User: The target is the IIA subunit of a PTS system from Bacillota: MTDRSKMSLEEISFQIILYAGNARSFSMEGIALAREKKFEEARKKIEDAESAFVEAHHFQTELLQTEANGEPITPSVLLVHAQDHLMTSMTVKELAAEIIFLHESK

The starting minibinder is: SAELEARLKQADRVIEMKQRLFDAIRDPDADVRELIAEGERLARRVLRARGRTDDFDVIELAIGLALLRRKL

Here is the predicted structure of the unmutated complex.
């Protein structure tokens, strides 16, 4: 029936995009909540962003492990896009935490 | 505010749709036609709400939809 043990490079790439995108979305929601002074909810969203980013990084680590084991990976536009999502989501997450802190400090 | 709540609900719908697209991509028995239509409708709603074609949610939905359409 369904292959449940191994994901294709394309599927891993979309997983990275999906979870990195979730981390970015939670980060932006945290900022929106902080703008309305809902700081407890904002911090919870940053926690959700951290958890989603950990998932995205997990799939990235699987790719690195595959290469370390000697299995070549052929890059694709989708994989390159996934790397951009991963790195930009990390930056947004970290900056969102700072922005929430600034809102709370006023 | 009602505006904030609408934004949070839409974000949840995008997160859920991405997971459904991924699950369908991996499921060889999935009937994908209705899900694709559903995802495209959500992408259009997000685009209207955000006003930008380069919105990350819109792009991510579009990628998932493109991958899923290959099963048609």
């Amino acid at each position: 029936m369904t292959d449940r043990s191994k994901m294709s490079l394309e599927e891993i790439s979309f997983q990275i995009i999906l979870y990195a995108g979730n981390a970015r979305s939670f980060s932006m929601e945290g900022i929106a909540l902080a703008r309305e002074k809902k700081f407890e909810e904002a911090r919870k969203k940053i926690e959700d962003a951290e958890s989603a980013f950990v998932e995205a990084h997990h799939f990235q680590t699987e790719l690195l492990q595959t290469e370390a084991n000697g299995e070549p990976i052929t890059p694709s536009v989708l994989l390159v896009h996934a790397q951009d999502h991963l790195m930009t989501s990390m930056t947004v997450k970290e900056l969102a935490a700072e922005i929430i802190f600034l809102h709370e400090s006023k | 505010s009602a505006e904030l709540e609408a934004r949070l609900k839409q974000a949840d719908r995008v997160i859920e749709m991405k997971q459904r697209l991924f699950d369908a991509i991996r499921d060889p028995d999935a009937d994908v036609r209705e899900l694709i239509a559903e995802g495209e409708r959500l992408a259009r709603r997000v685009l209207r709400a955000r006003g930008r074609t380069d919105d990350f949610d819109v792009i991510e939905l579009a990628i998932g939809l493109a991958l899923l359409r290959r099963k048609l």

Where do they meet?

Reply: The binder's first and third helices lie against a mostly helical site. It includes the target's hydrophobic F14, I17 and L18, polar N22, S25 and H85, and acidic E10, E11, E29 and E36. All structures and outcomes here are computed, not measured.

User: Binder K18 rests against target L18 and hydrogen-bonds to its backbone and to N22. Binder E60 touches target I17 and hydrogen-bonds to H85. With K18G and E60F, is predicted binding stronger or weaker?

Reply: Much weaker, with no reliable placement on the target. Neither new side chain can make those hydrogen bonds, so either mutation could be responsible.

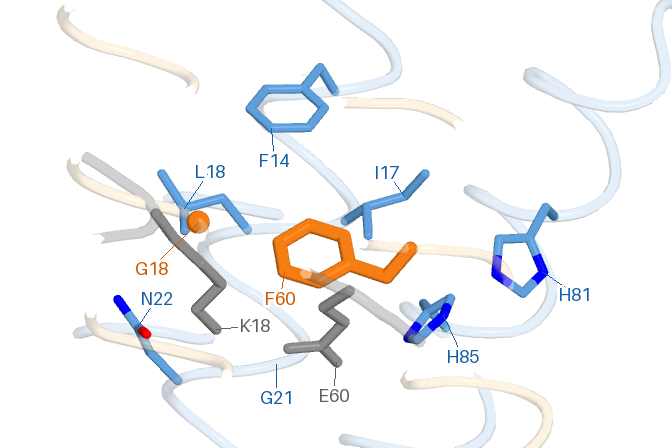
E60F and K18G near target L18, N22 and H85, with old side chains gray, new ones orange and target residues blue. These views use one predicted model apiece and draw its polar contacts as dashes; a bond that most other predictions lack is treated as absent in the text.

User: Binder L4 contacts target A32, L33, E36 and K38, while binder F22 sits against target M7, E11, F14 and Q15. How do L4I and F22M change binding?

Reply: They severely erode predicted binding, leaving the pose uncertain. Both stay hydrophobic, so shape may matter: isoleucine branches earlier than leucine, and methionine lacks a flat ring.

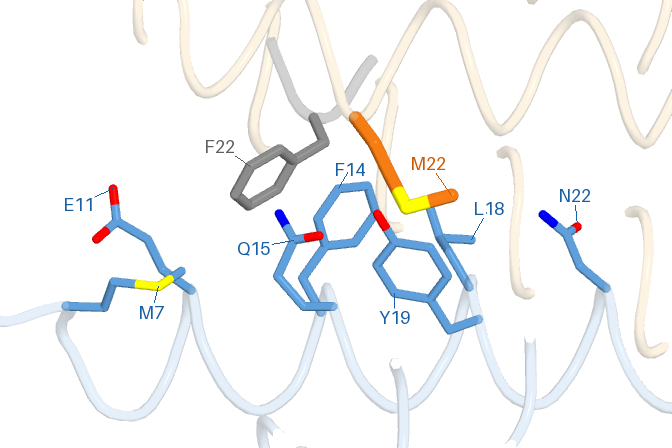
F22M beside target M7, E11, F14 and Q15.

User: If I introduce L4E, A30S and L67M, does binding go down? Besides L4, these replace binder A30, which has no steady contact, and L67, which meets target E10, F14 and L78.

Reply: Yes, it is predicted to drop. Binder E4 gains a salt bridge to target R35 but loses L33 and sits near like-charged E36. Binder M67 trades target L78 for E11, and S1 loses a hydrogen bond to target E36. Poorer hydrophobic contact may outweigh the new bridge.

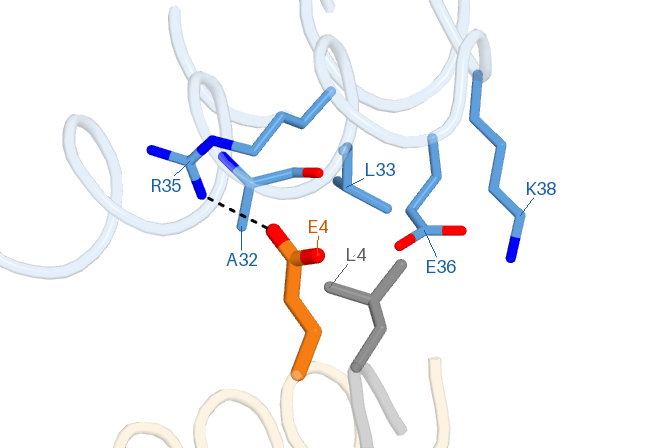
L4E among target A32, L33, R35 and E36.

User: Binder L8 touches target E29, K18 bonds to target L18 and N22, and Q19 only grazes target L18 and Y19. Would L8A, K18I and Q19N make a stronger or weaker binder?

Reply: A far weaker one in the prediction, which finds no dependable pose. Isoleucine keeps hydrocarbon at position 18 but removes the amine, a plausible cost, though the other mutations may contribute.

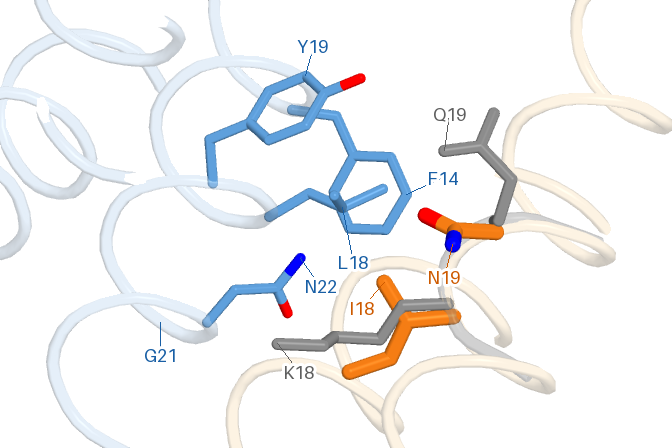
K18I and Q19N laid onto the reference pose, near target L18, Y19 and N22.

User: Binder L8 lies against target E29, and R70 forms a salt bridge with target E10. What do L8M and R70K do?

Reply: They boost predicted binding, and this mutant becomes the reference. Binder M8 reaches target L33 as well as E29, and K70 keeps the bridge, while A11 eases away from target E29. Methionine's longer, flexible chain may suit that hydrophobic neighbor, but neither mutation is tested alone.

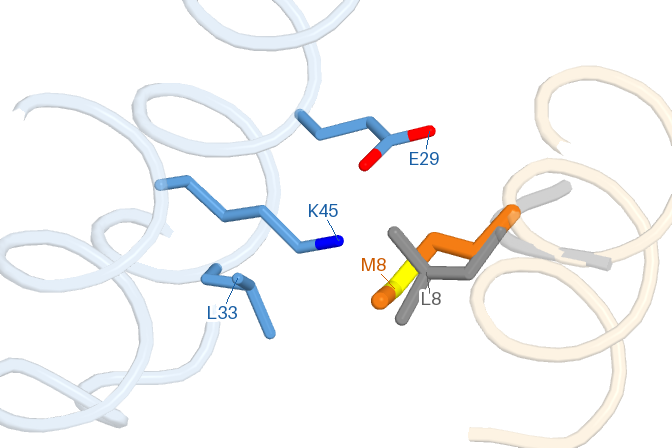
L8M near target E29, L33 and K45.

User: Binder L4 now touches target A32, L33 and E36, and E60 still meets target I17 and H85. Does binding fall with L4F and E60R?

Reply: Yes, predicted binding falls sharply, and the placement becomes unreliable. The ring may crowd position 4, or the longer, positive arginine may fit poorly beside target H85.

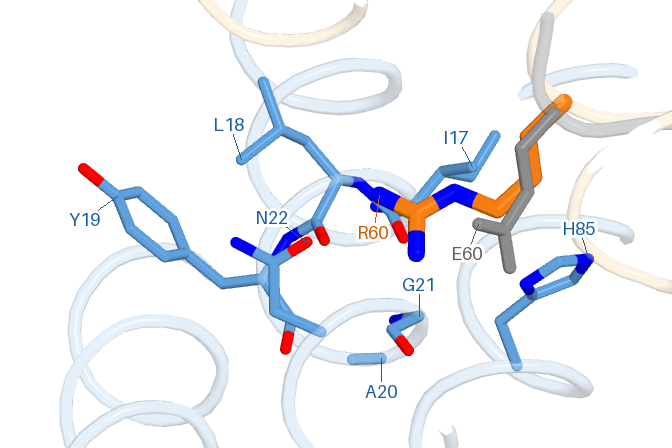
E60R laid onto the reference pose, near target I17 and H85.

User: Binder M8 spans target E29 and L33, and K18 bonds to target L18 and N22. Stronger or weaker with M8E and K18M?

Reply: Much weaker, the prediction says, with no trustworthy pose. Glutamate would bring negative charge toward target E29, and methionine approximates lysine's length without its hydrogen-bonding tip. Either could hurt.

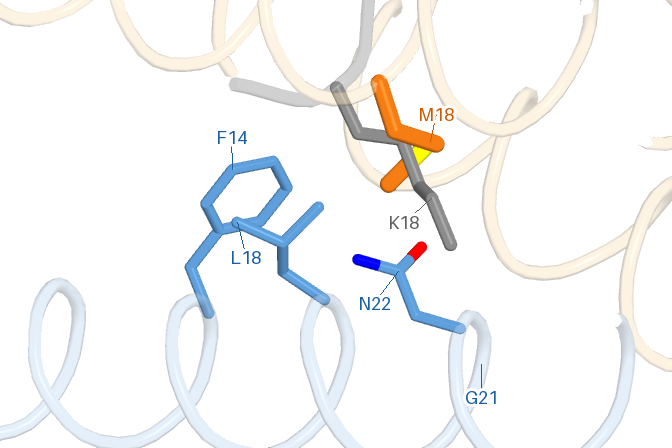
K18M beside target L18 and N22.

User: Binder A11 only brushes target S25 and E29, while I63 nestles against target F14 and I17. How do A11K and I63L affect binding?

Reply: They greatly erode predicted binding. Binder K11 touches target E29 without a salt bridge, and L63 leaves target F14 and I17 for H81. Losing that hydrophobic fit may be the cost, even though binder E60 gains a bridge to target R24.

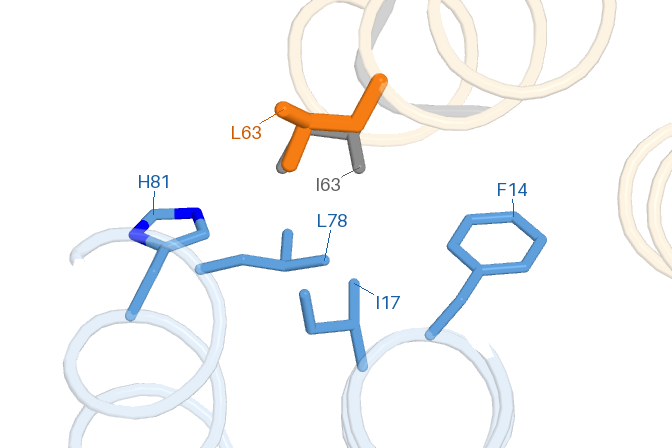
I63L among target F14, I17, L78 and H81.

User: Does binding go down with A11G, D12N and F56V? Binder A11 skims target S25 and E29, D12 sits near like-charged E29, and F56 lies against target R24 and H85.

Reply: Yes, steeply in the prediction. Binder N12 removes the repulsion, but V56 loses target H85, I63 loses target I17, and G11 hardly reaches the target. Valine may be too small, and glycine may loosen the helix.

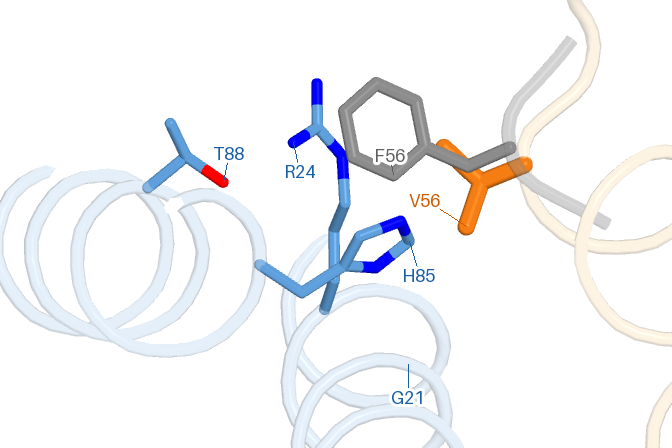
F56V near target R24 and H85.

User: Binder R26 forms a salt bridge with target E11 and hydrogen-bonds to the backbone of like-charged R4. F56 touches target R24 and H85. Are we stronger or weaker with R26K and F56M?

Reply: Weaker, as modelled. Binder K26 only grazes target R4 and E11, while M56 keeps both neighbors and E60 gains a bridge to target R24. Arginine's broad tip may make bonds that lysine cannot, though losing the ring could also matter.

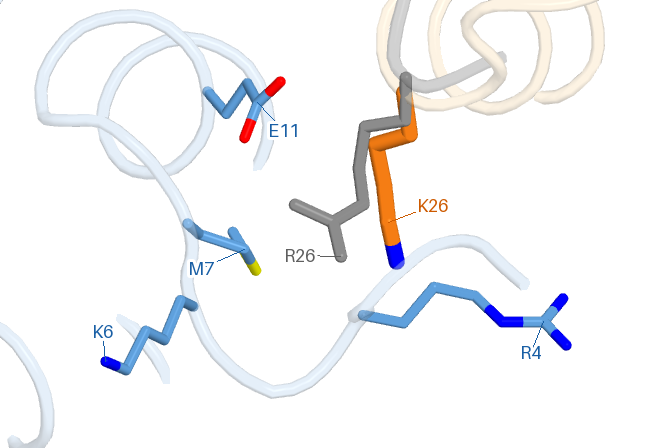
R26K near target R4 and E11.

User: Binder A11 lightly touches target S25 and E29, while E34 and D57 have no steady contact. What is the effect of A11N, E34A and D57A?

Reply: They boost predicted binding, making this the new reference. Binder N11 hydrogen-bonds to target S25 and E29, and D12 is no longer close to E29. A short amide seems suited to this polar spot. The alanines make no steady contact, but removing negative charges facing an acid-rich target might also help, so the credit remains unassigned.

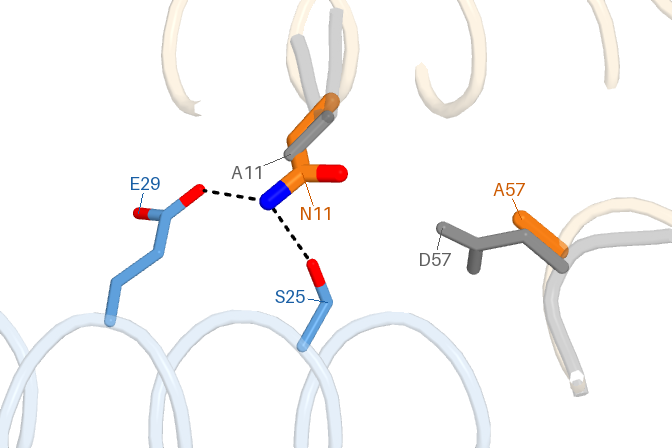
A11N and D57A, with target S25 and E29.

User: Binder A2, R20 and L35 have no lasting target contact. Do A2P, R20K and L35V lower binding?

Reply: No, predicted binding holds steady, and the reference stays. The replacements also stay clear of the target, and proline is probably tolerated so near the helix's start.

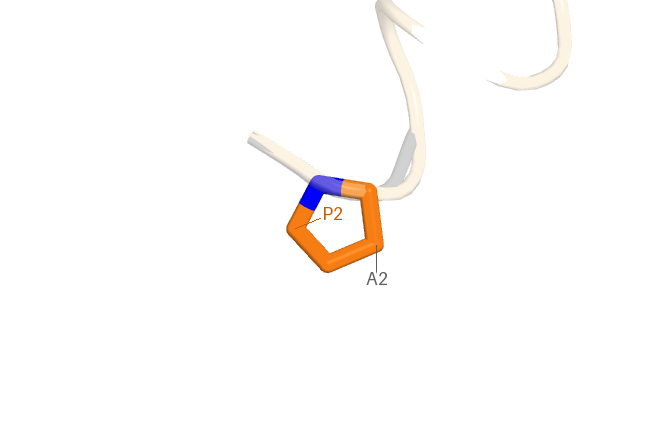
A2P, with no target residue close enough to draw.

User: Binder M8 touches target E29 and L33, F56 touches R24 and H85, and L67 touches E10, F14 and L78. Stronger or weaker with M8N, F56Y and L67H?

Reply: Far weaker by prediction, without a credible pose. Each mutation adds polarity to a hydrophobic contact, which is a likely cost, but their effects cannot be separated.

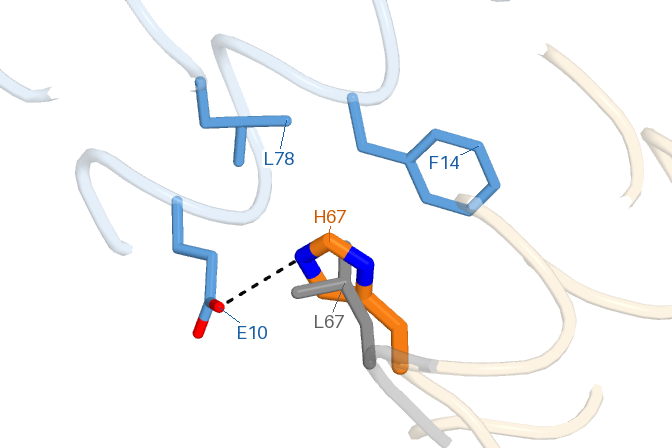
L67H near target E10, F14 and L78.

User: How does binding change with R13E, R20K and L35V? None of these binder residues steadily touches the target.

Reply: Predicted binding stays about as is, so they are not kept. The new residues remain off the interface, which probably explains why a charge reversal is tolerated. Binder R26 loses a hydrogen bond to target K6's backbone at no evident cost.

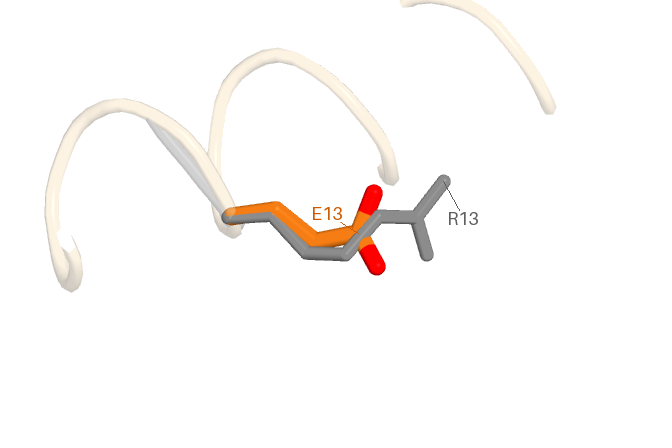
R13E, with no target residue within drawing range.

User: Binder E3 and D12 have no steady contact in this reference. Does binding drop with E3A and D12T?

Reply: No, it is predicted to hold, and the reference is unchanged. Neither replacement engages the target, while binder R26 loses some contact with target R4 and bonds to S5's backbone. Removing negative charge evidently does not always help.

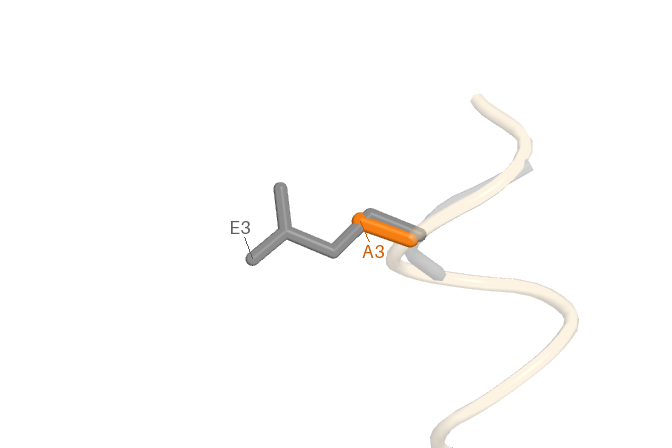
E3A, with no target residue near enough to show.

User: Binder A62, like E3, has no regular contact. Would E3A with A62N be stronger or weaker?

Reply: Neither; predicted binding is comparable, so the reference stands. Both positions stay off the interface, the likely reason, and binder R26 again loosens against target R4.

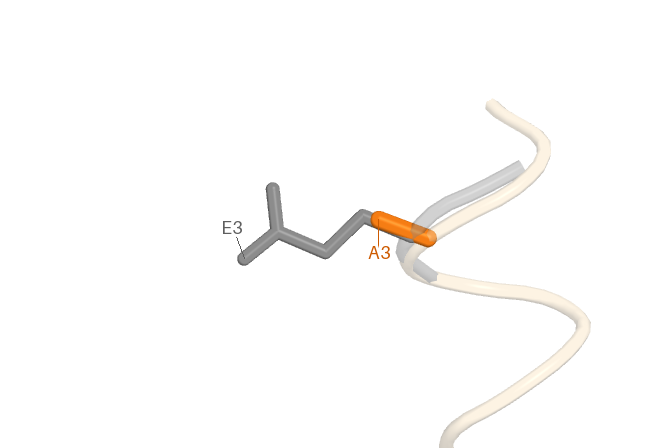
E3A in the mutant with A62N, with no target residue drawn.

User: Which design comes out best overall?

Reply: The one carrying L8M, A11N, E34A, D57A and R70K, predicted to bind far better than the start, with a confidently modelled interface: SAELEARMKQNDRVIEMKQRLFDAIRDPDADVRALIAEGERLARRVLRARGRTDDFAVIELAIGLALLRKKL

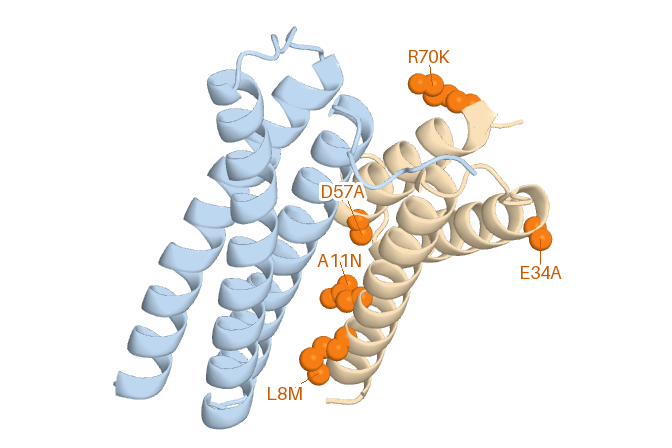
The final complex, with the target pale blue, the binder pale orange and side chains that differ from the start as orange spheres.

User: What does this target want from a binder?

Reply: The predictions favor well-fitted hydrophobic side chains: binder F22, I25, I63 and L67 around target F14, L4 and M8 at target L33, I15 at target F26, and F56 against target R24 and H85.

They also favor specific polar partners: binder N11 for target S25 and E29, K18 for target N22 and the L18 backbone, R26 for target E11, E60 for target H85, S1 for target E36, and a positive residue at 70 for target E10.

They argue against stripping the hydrogen-bonding groups from binder positions 18 and 60, putting acids at 4 or 8, or assuming that a similar side chain will fit at 22, 26, 56 or 63. Noncontacting positions such as 2, 3, 13, 20, 35 and 62 look tolerant. Because the mutations come in groups, each single-position preference remains an inference.